Client: The site on this ankyrin repeat domain-containing protein from Alphaproteobacteria mixes acidic loops with exposed aromatic side chains. How can a minibinder accommodate both charged and greasy surfaces?

The target is: MTNYPDIPMTGAVMYSDTDKVRELAAKGIGLNERAPEDQATPMINAAQTDQWPVVEILMDHGADIWAHDEFGDTFAFYILDSRILRGSDEDKARLRVIEKLKARGYPFPPPDPDTVLALEKAGKWPPKVAK

The starting binder is: SVFSKYSDPFDDAIDFVYRLTKRGFRKESVSKEKKNKKLRNKIKKELFKLFSNNKEIKISDEEFEDVLEKMFEIIKSKFEQ

Predicted starting complex, target first:
């Protein structure tokens, strides 16, 4: 298994260690790390692996909601396509993240990766609504 | 092999990765090479989660890569249908 010595928040997310995520987030450590392989942030990795309580922790501590990886994937693109049990605490975290994104003016449905890349190339990502 | 011994968790992972990746592959602008890299990367992430959550499953680096390649071929064949 891959070791993450230089990206400790990414390591905590990939090993599903929510307590470590809380610890690092409280210290402001690693919120916007970029994994060398794909440039994913910890929050992108958490969303892609259906860890919505982790996404909420990172978002609440100021992780960049507009970040995308090298493919244009944002964490928000995955928020509507989850396999977790409906009504679980994990699902409730996902629903709270949706409401927090809407409150911040995040576009819904979240744009697909090609749209994000095209908008960034045009100087329009993030959108100005985030004022 | 590890893949055949633990087929149910891998079937769930295959379905999840296929569904997740399918949404991202609808645009013409994405090259086959880039689609393959994206797919392998998502499989790797799901495998890390699976083995982190199932520590009783011991896996070598070689076995990990074998599973990754098998999942990649299965999921890729679904896109080529």
């Amino acid at each position: 298994m891959t070791n993450y010595p230089d990206i400790p928040m990414t390591g905590a997310v990939m090993y599903s260690d929510t307590d470590k995520v809380r610890e690092l987030a409280a210290k402001g450590i690693g919120l916007n790390e970029r994994a060398p392989e794909d440039q994913a942030t910890p929050m992108i990795n958490a969303a892609q692996t259906d860890q919505w309580p982790v996404v909420e922790i990172l978002m609440d501590h100021g992780a960049d909601i507009w970040a995308h990886d090298e493919f244009g994937d944002t964490f928000a693109f995955y928020i509507l396509d989850s396999r977790i049990l409906r009504g679980s605490d994990e699902d409730k975290a996902r629903l709270r993240v949706i409401e927090k994104l809407k409150a911040r003016g995040y576009p819904f449905p979240p744009p697909d990766p090609d749209t994000v890349l095209a908008l960034e190339k045009a100087g329009k990502w993030p959108p100005k609504v985030a004022k | 092999s590890v893949f055949s011994k633990y087929s149910d968790p891998f079937d769930d992972a295959i379905d999840f990765v296929y569904r997740l990746t399918k949404r991202g592959f609808r645009k013409e602008s994405v090259s086959k090479e880039k689609k393959n890299k994206k797919l392998r990367n998502k499989i790797k992430k799901e495998l890390f989660k699976l083995f982190s959550n199932n520590k009783e499953i011991k896996i070598s680096d070689e076995e990990f890569e074998d599973v990754l390649e098998k999942m990649f071929e299965i999921i890729k064949s679904k896109f080529e249908q």

Consultant: It begins with a lysine-rich second helix along the site and its first helix alongside. All structures here are models, so every effect on binding is a prediction.

Client: Each step mutates the best design so far. What does D12Y do in the binder's first helix?

Consultant: It is predicted to be neutral. The aspartate only grazes target R83, and tyrosine finds no lasting partner, so D12 stays.

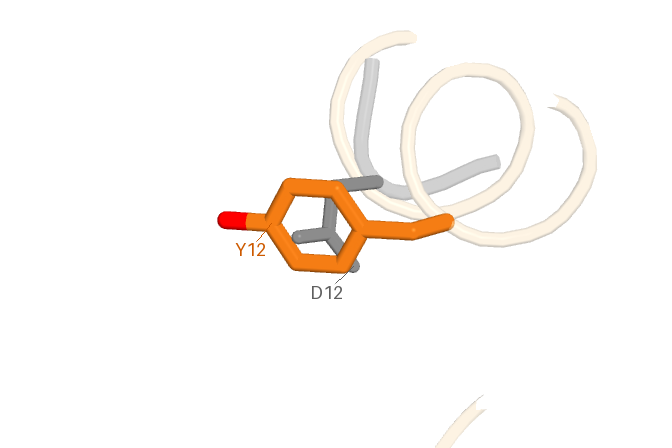
D12Y, with no target residue near enough to draw; close-ups show the old side chain in gray, the new in orange and target residues in blue. In every panel, a dashed line is a polar contact in that particular model; the text counts only contacts that most of the models share.

Client: And K27R, in the binder's loop?

Consultant: Computed binding is essentially unchanged. Lysine brushes target D112 and D114, while arginine keeps the charge and only brushes D114. K27 remains.

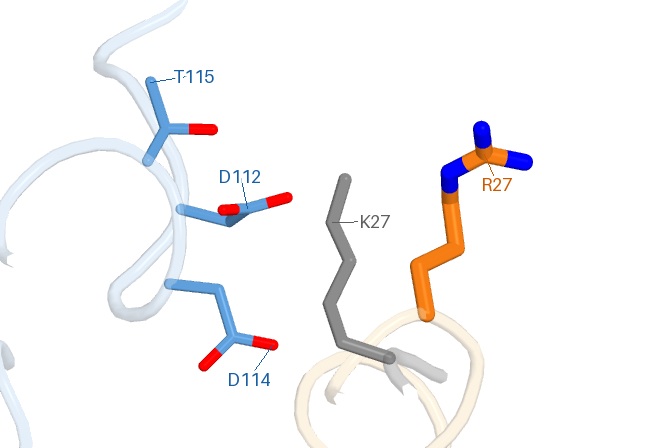
K27R with target D112, D114 and T115.

Client: What about K45D with N53D, in the second helix?

Consultant: The pair is predicted to bind far worse, with no reliable placement on the target. Binder K45 had a salt bridge to target D38, hydrogen bonds to N45 and Q48, and contact with M14; binder N53 only skimmed target S16. An aspartate facing D38 would plausibly be repelled, though the mutations are not separated. Both are dropped.

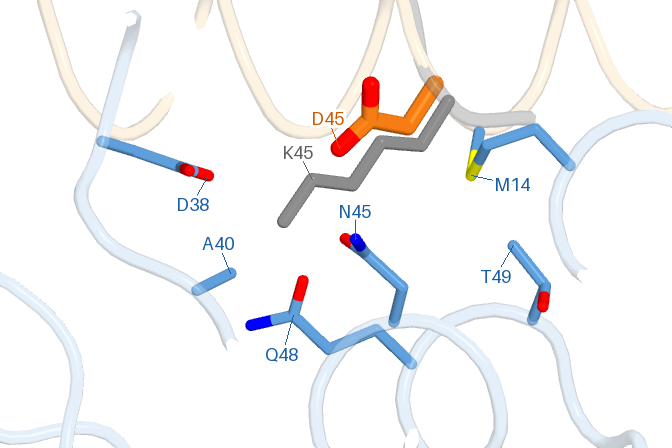
K45D, laid onto the earlier pose, with target M14, D38, N45 and Q48.

Client: How does L20K fare in the first helix?

Consultant: It scores level with the start. Leucine rests against target Y78; lysine instead pairs with D50 and hydrogen-bonds to the backbone of D81. Among other shifts, binder K42 loses its bridge to target D73, so gains and losses may cancel. L20 stays.

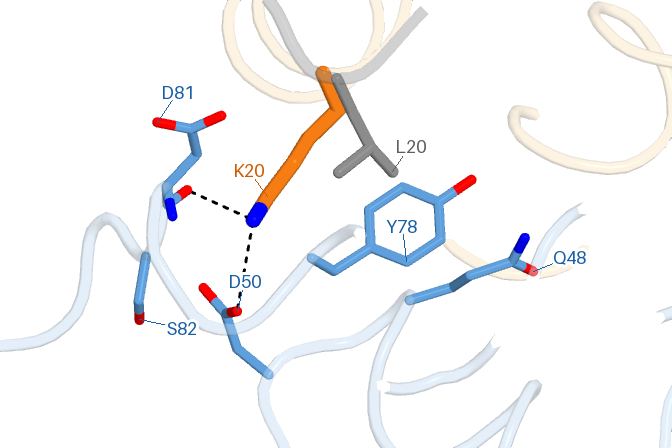
L20K with target D50, Y78 and D81.

Client: And N41I with N53Q, along the second helix?

Consultant: This variant is predicted to bind better and becomes the best design so far. Binder N41 hydrogen-bonded to target D38. Isoleucine gives up that bond but lies against E37, D38 and the F71 ring, while Q53, like N53, only skims target S16. Covering the ring is a plausible reason, but neither mutation appears alone.

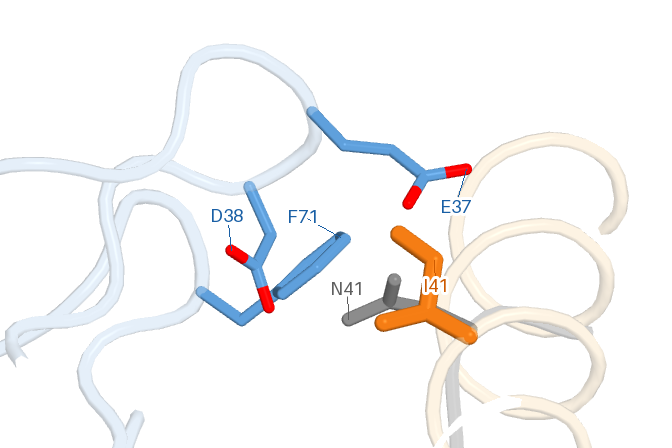
N41I with target E37, D38 and F71.

Client: What happens with K49R on that helix?

Consultant: The predicted effect is neutral. Arginine keeps contact with target T49, but loses lysine's hydrogen bond to that residue's backbone and sits near the like-charged target R83. K49 is retained.

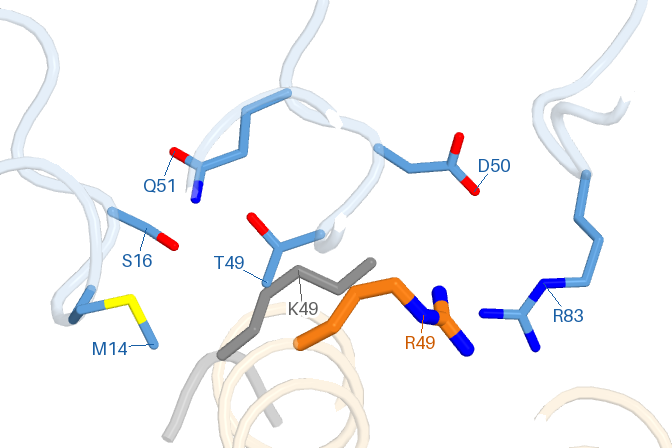
K49R with target T49, D50 and R83.

Client: What of D15N in the first helix with K37L in the second?

Consultant: Computed binding goes down, and neither is kept. Leucine still touches target F71 but cannot replace lysine's salt bridge to E70. Asparagine loses the aspartate's faint contact with target R83. The broken bridge seems the likelier cause, although either could contribute.

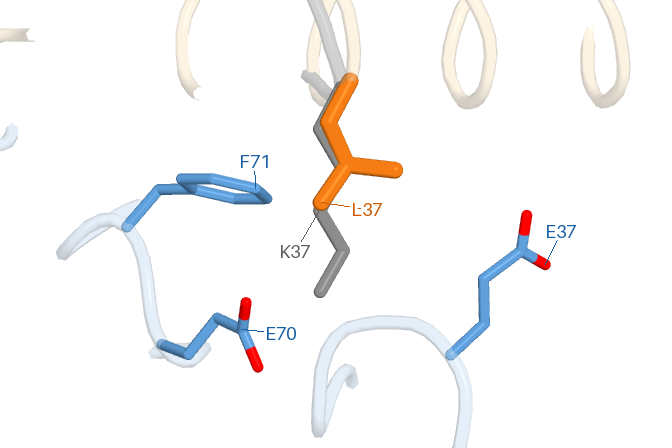
K37L with target E37, E70 and F71.

Client: And S52I, near the end of the second helix?

Consultant: It is expected to be a much stronger binder and is now the best design so far. Both side chains touch target Y15, but isoleucine offers the ring more nonpolar surface, which probably helps. Elsewhere, binder D12 gains a bridge to target R83, binder K42 bridges to target D69, and binder L20 meets target F77, while binder R23 and K45 lose some contacts. The benefit may therefore extend beyond Y15.

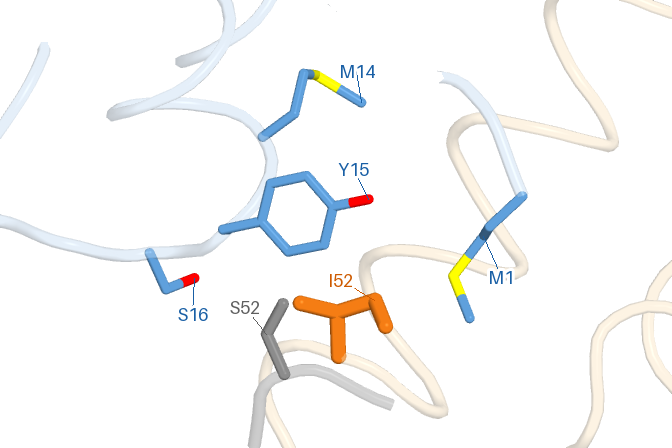
S52I with target M1, M14, Y15 and S16.

Client: Back in the loop, what does K27I do?

Consultant: It is predicted to be deleterious, so K27 stays. Isoleucine touches target D114 and adds a backbone hydrogen bond to it, where lysine hardly reached it, so the contacts don't explain the drop. Since arginine was tolerated, positive charge near this acidic patch may matter.

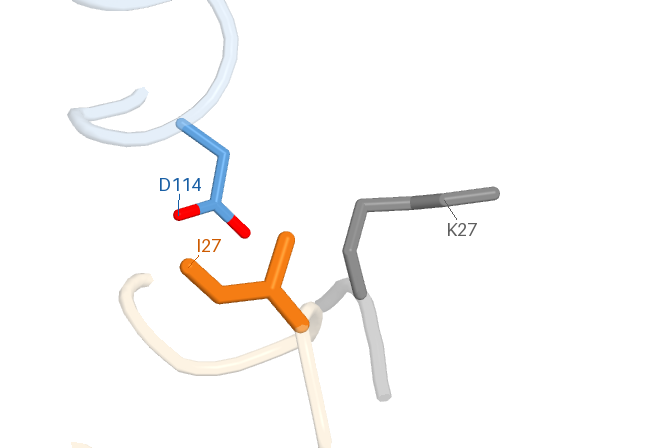
K27I with target D114.

Client: And its neighbor, R26K?

Consultant: Computed binding holds about steady. The backbone hydrogen bond to target D114 survives, and lysine adds a salt bridge to D112 with no evident benefit, perhaps because exposed charges are already well solvated. R26 remains.

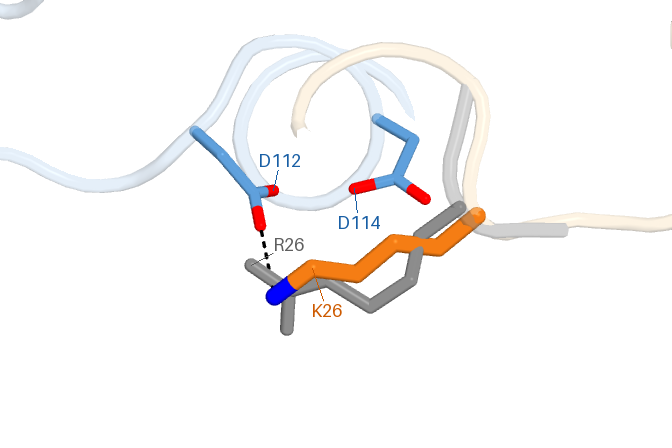
R26K with target D112 and D114.

Client: How about K34Y, early in the second helix?

Consultant: It scores below the best design so far and is set aside. Both residues lie against target F71, so the contacts leave this unexplained. Losing a positive charge near target E70 is one possibility.

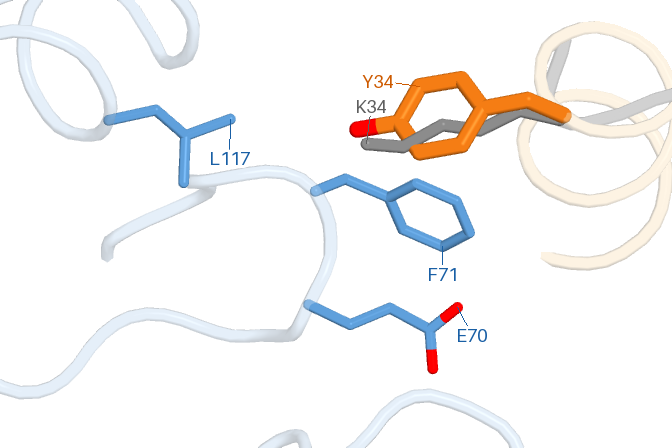
K34Y with target E70, F71 and L117.

Client: What does F48T do farther along that helix?

Consultant: Computed binding goes down sharply. Phenylalanine nestles among target Y4, M14 and Y15, whereas the small, polar threonine touches only M1. Other contacts rearrange, but leaving this hydrophobic patch uncovered is the likely cost. F48 stays.

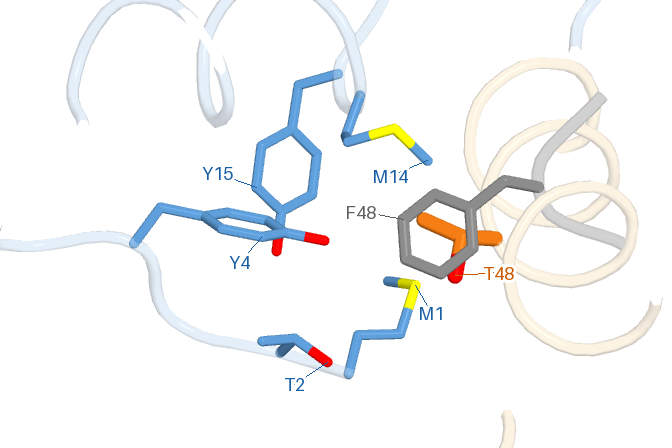
F48T with target M1, Y4, M14 and Y15.

Client: And K38N with K42M, on the same helix?

Consultant: Together they are predicted to bind worse. Binder K38 bridged to target D73, and binder K42 to both D69 and D73. Asparagine keeps only the contact with target F71, methionine has no stable partner, and the binder shifts, losing its bridges to target R83. This acidic loop seems to need positive partners, though the blame cannot be divided. Both lysines stay.

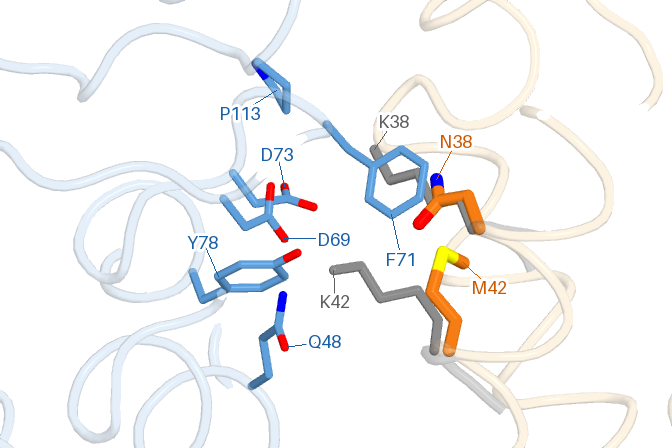
K42M and K38N with target Q48, D69, F71 and D73.

Client: What about K38H with I41K?

Consultant: That is expected to be a weaker binder, so neither carries forward. Histidine stays against target F71 but trades the salt bridge to D73 for a hydrogen bond. The new K41 also touches F71 and bridges to target D38 and D69, yet binder K42 and K45 lose their own bridges. It may simply compete with them for the same acids.

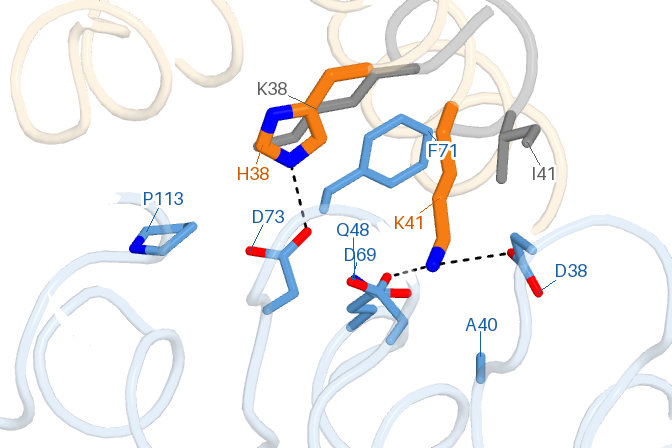
I41K and K38H with target D38, D69, F71 and D73.

Client: And K55E, in the loop after the second helix?

Consultant: It is predicted to be strongly deleterious. Lysine only grazes target Y15, and glutamate makes no lasting contact, which hardly accounts for so large a drop. Reversing a charge near an acidic target may be responsible. K55 is kept.

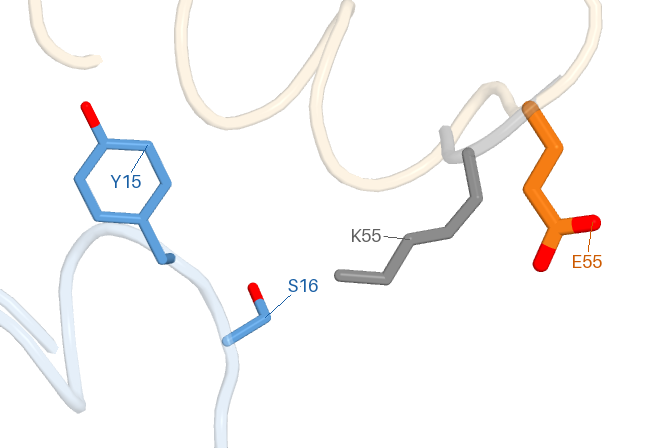
K55E with target Y15 and S16.

Client: How does K49W fare in the second helix?

Consultant: It scores far below the best design so far, where lysine now forms a salt bridge with target D50. Tryptophan loses that bridge while touching S16, T49 and Q51 and hydrogen-bonding to the T49 backbone. With arginine tolerated earlier, this polar spot appears to prefer a flexible cation to a bulky ring. K49 stays.

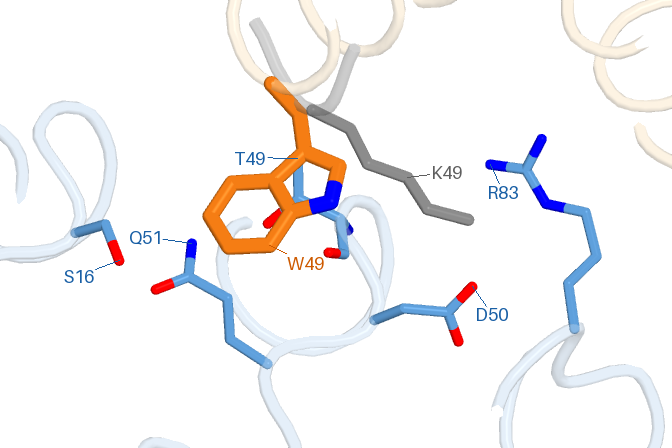
K49W with target S16, T49, D50 and Q51.

Client: And I59K, in the loop before the third helix?

Consultant: It is predicted to bind much worse and is dropped. Neither side chain holds a contact with the target, yet binder L20, K42 and K49 lose contacts elsewhere. Isoleucine may support the binder's own fold, though that is only an inference.

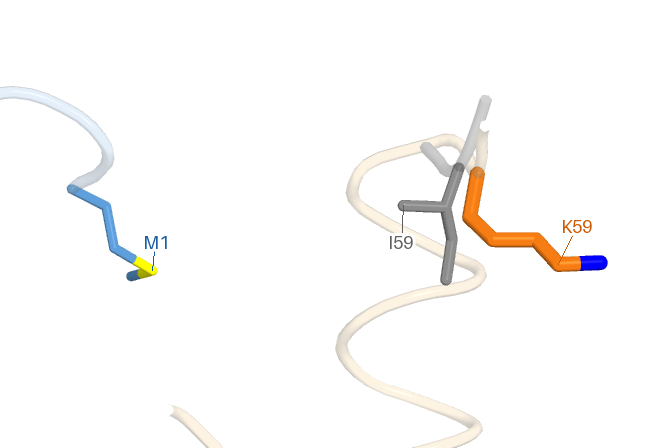
I59K with target M1.

Client: Which design is best overall?

Consultant: The one carrying N41I, S52I and N53Q, which is predicted to bind far better than the start and has a confidently modeled interface.

Its sequence is: SVFSKYSDPFDDAIDFVYRLTKRGFRKESVSKEKKNKKLRIKIKKELFKLFIQNKEIKISDEEFEDVLEKMFEIIKSKFEQ

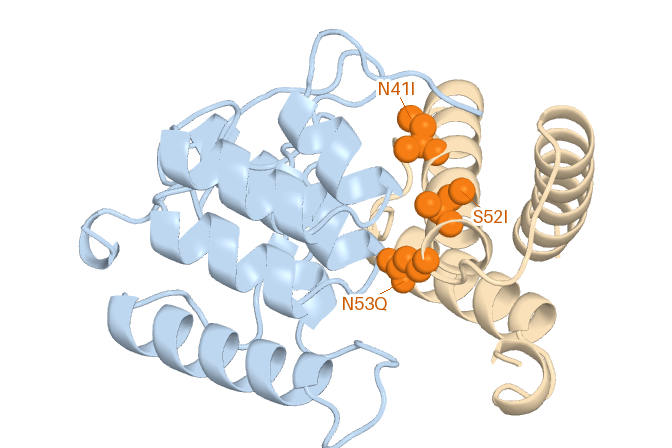
The final complex, with the target in pale blue, the binder in pale orange and the mutated side chains as orange spheres.

Client: So what does this target want from a binder?

Consultant: The predictions favor hydrophobic side chains on its aromatic patches, flanked by positive charges for its acids. Binder F48 covers target Y4, M14 and Y15, and binder I52 joins it at Y15; single mutations support both. Binder I41 against target F71 also looks useful, though the evidence comes from paired mutations.

With that same caveat, the models favor lysine at binder position 37 for target E70, at 38 and 42 for the loop bearing D69 and D73, and at 45 for D38. Binder positions 26, 27 and 49 accept either lysine or arginine.

They disfavor new acids at binder positions 45 and 53 together or at 55, a small polar residue at 48, and aromatic rings replacing lysine at 34 or 49. They also argue against putting a charge at 59, even though it makes no steady target contact, and against adding a salt bridge that takes a neighbor's partner.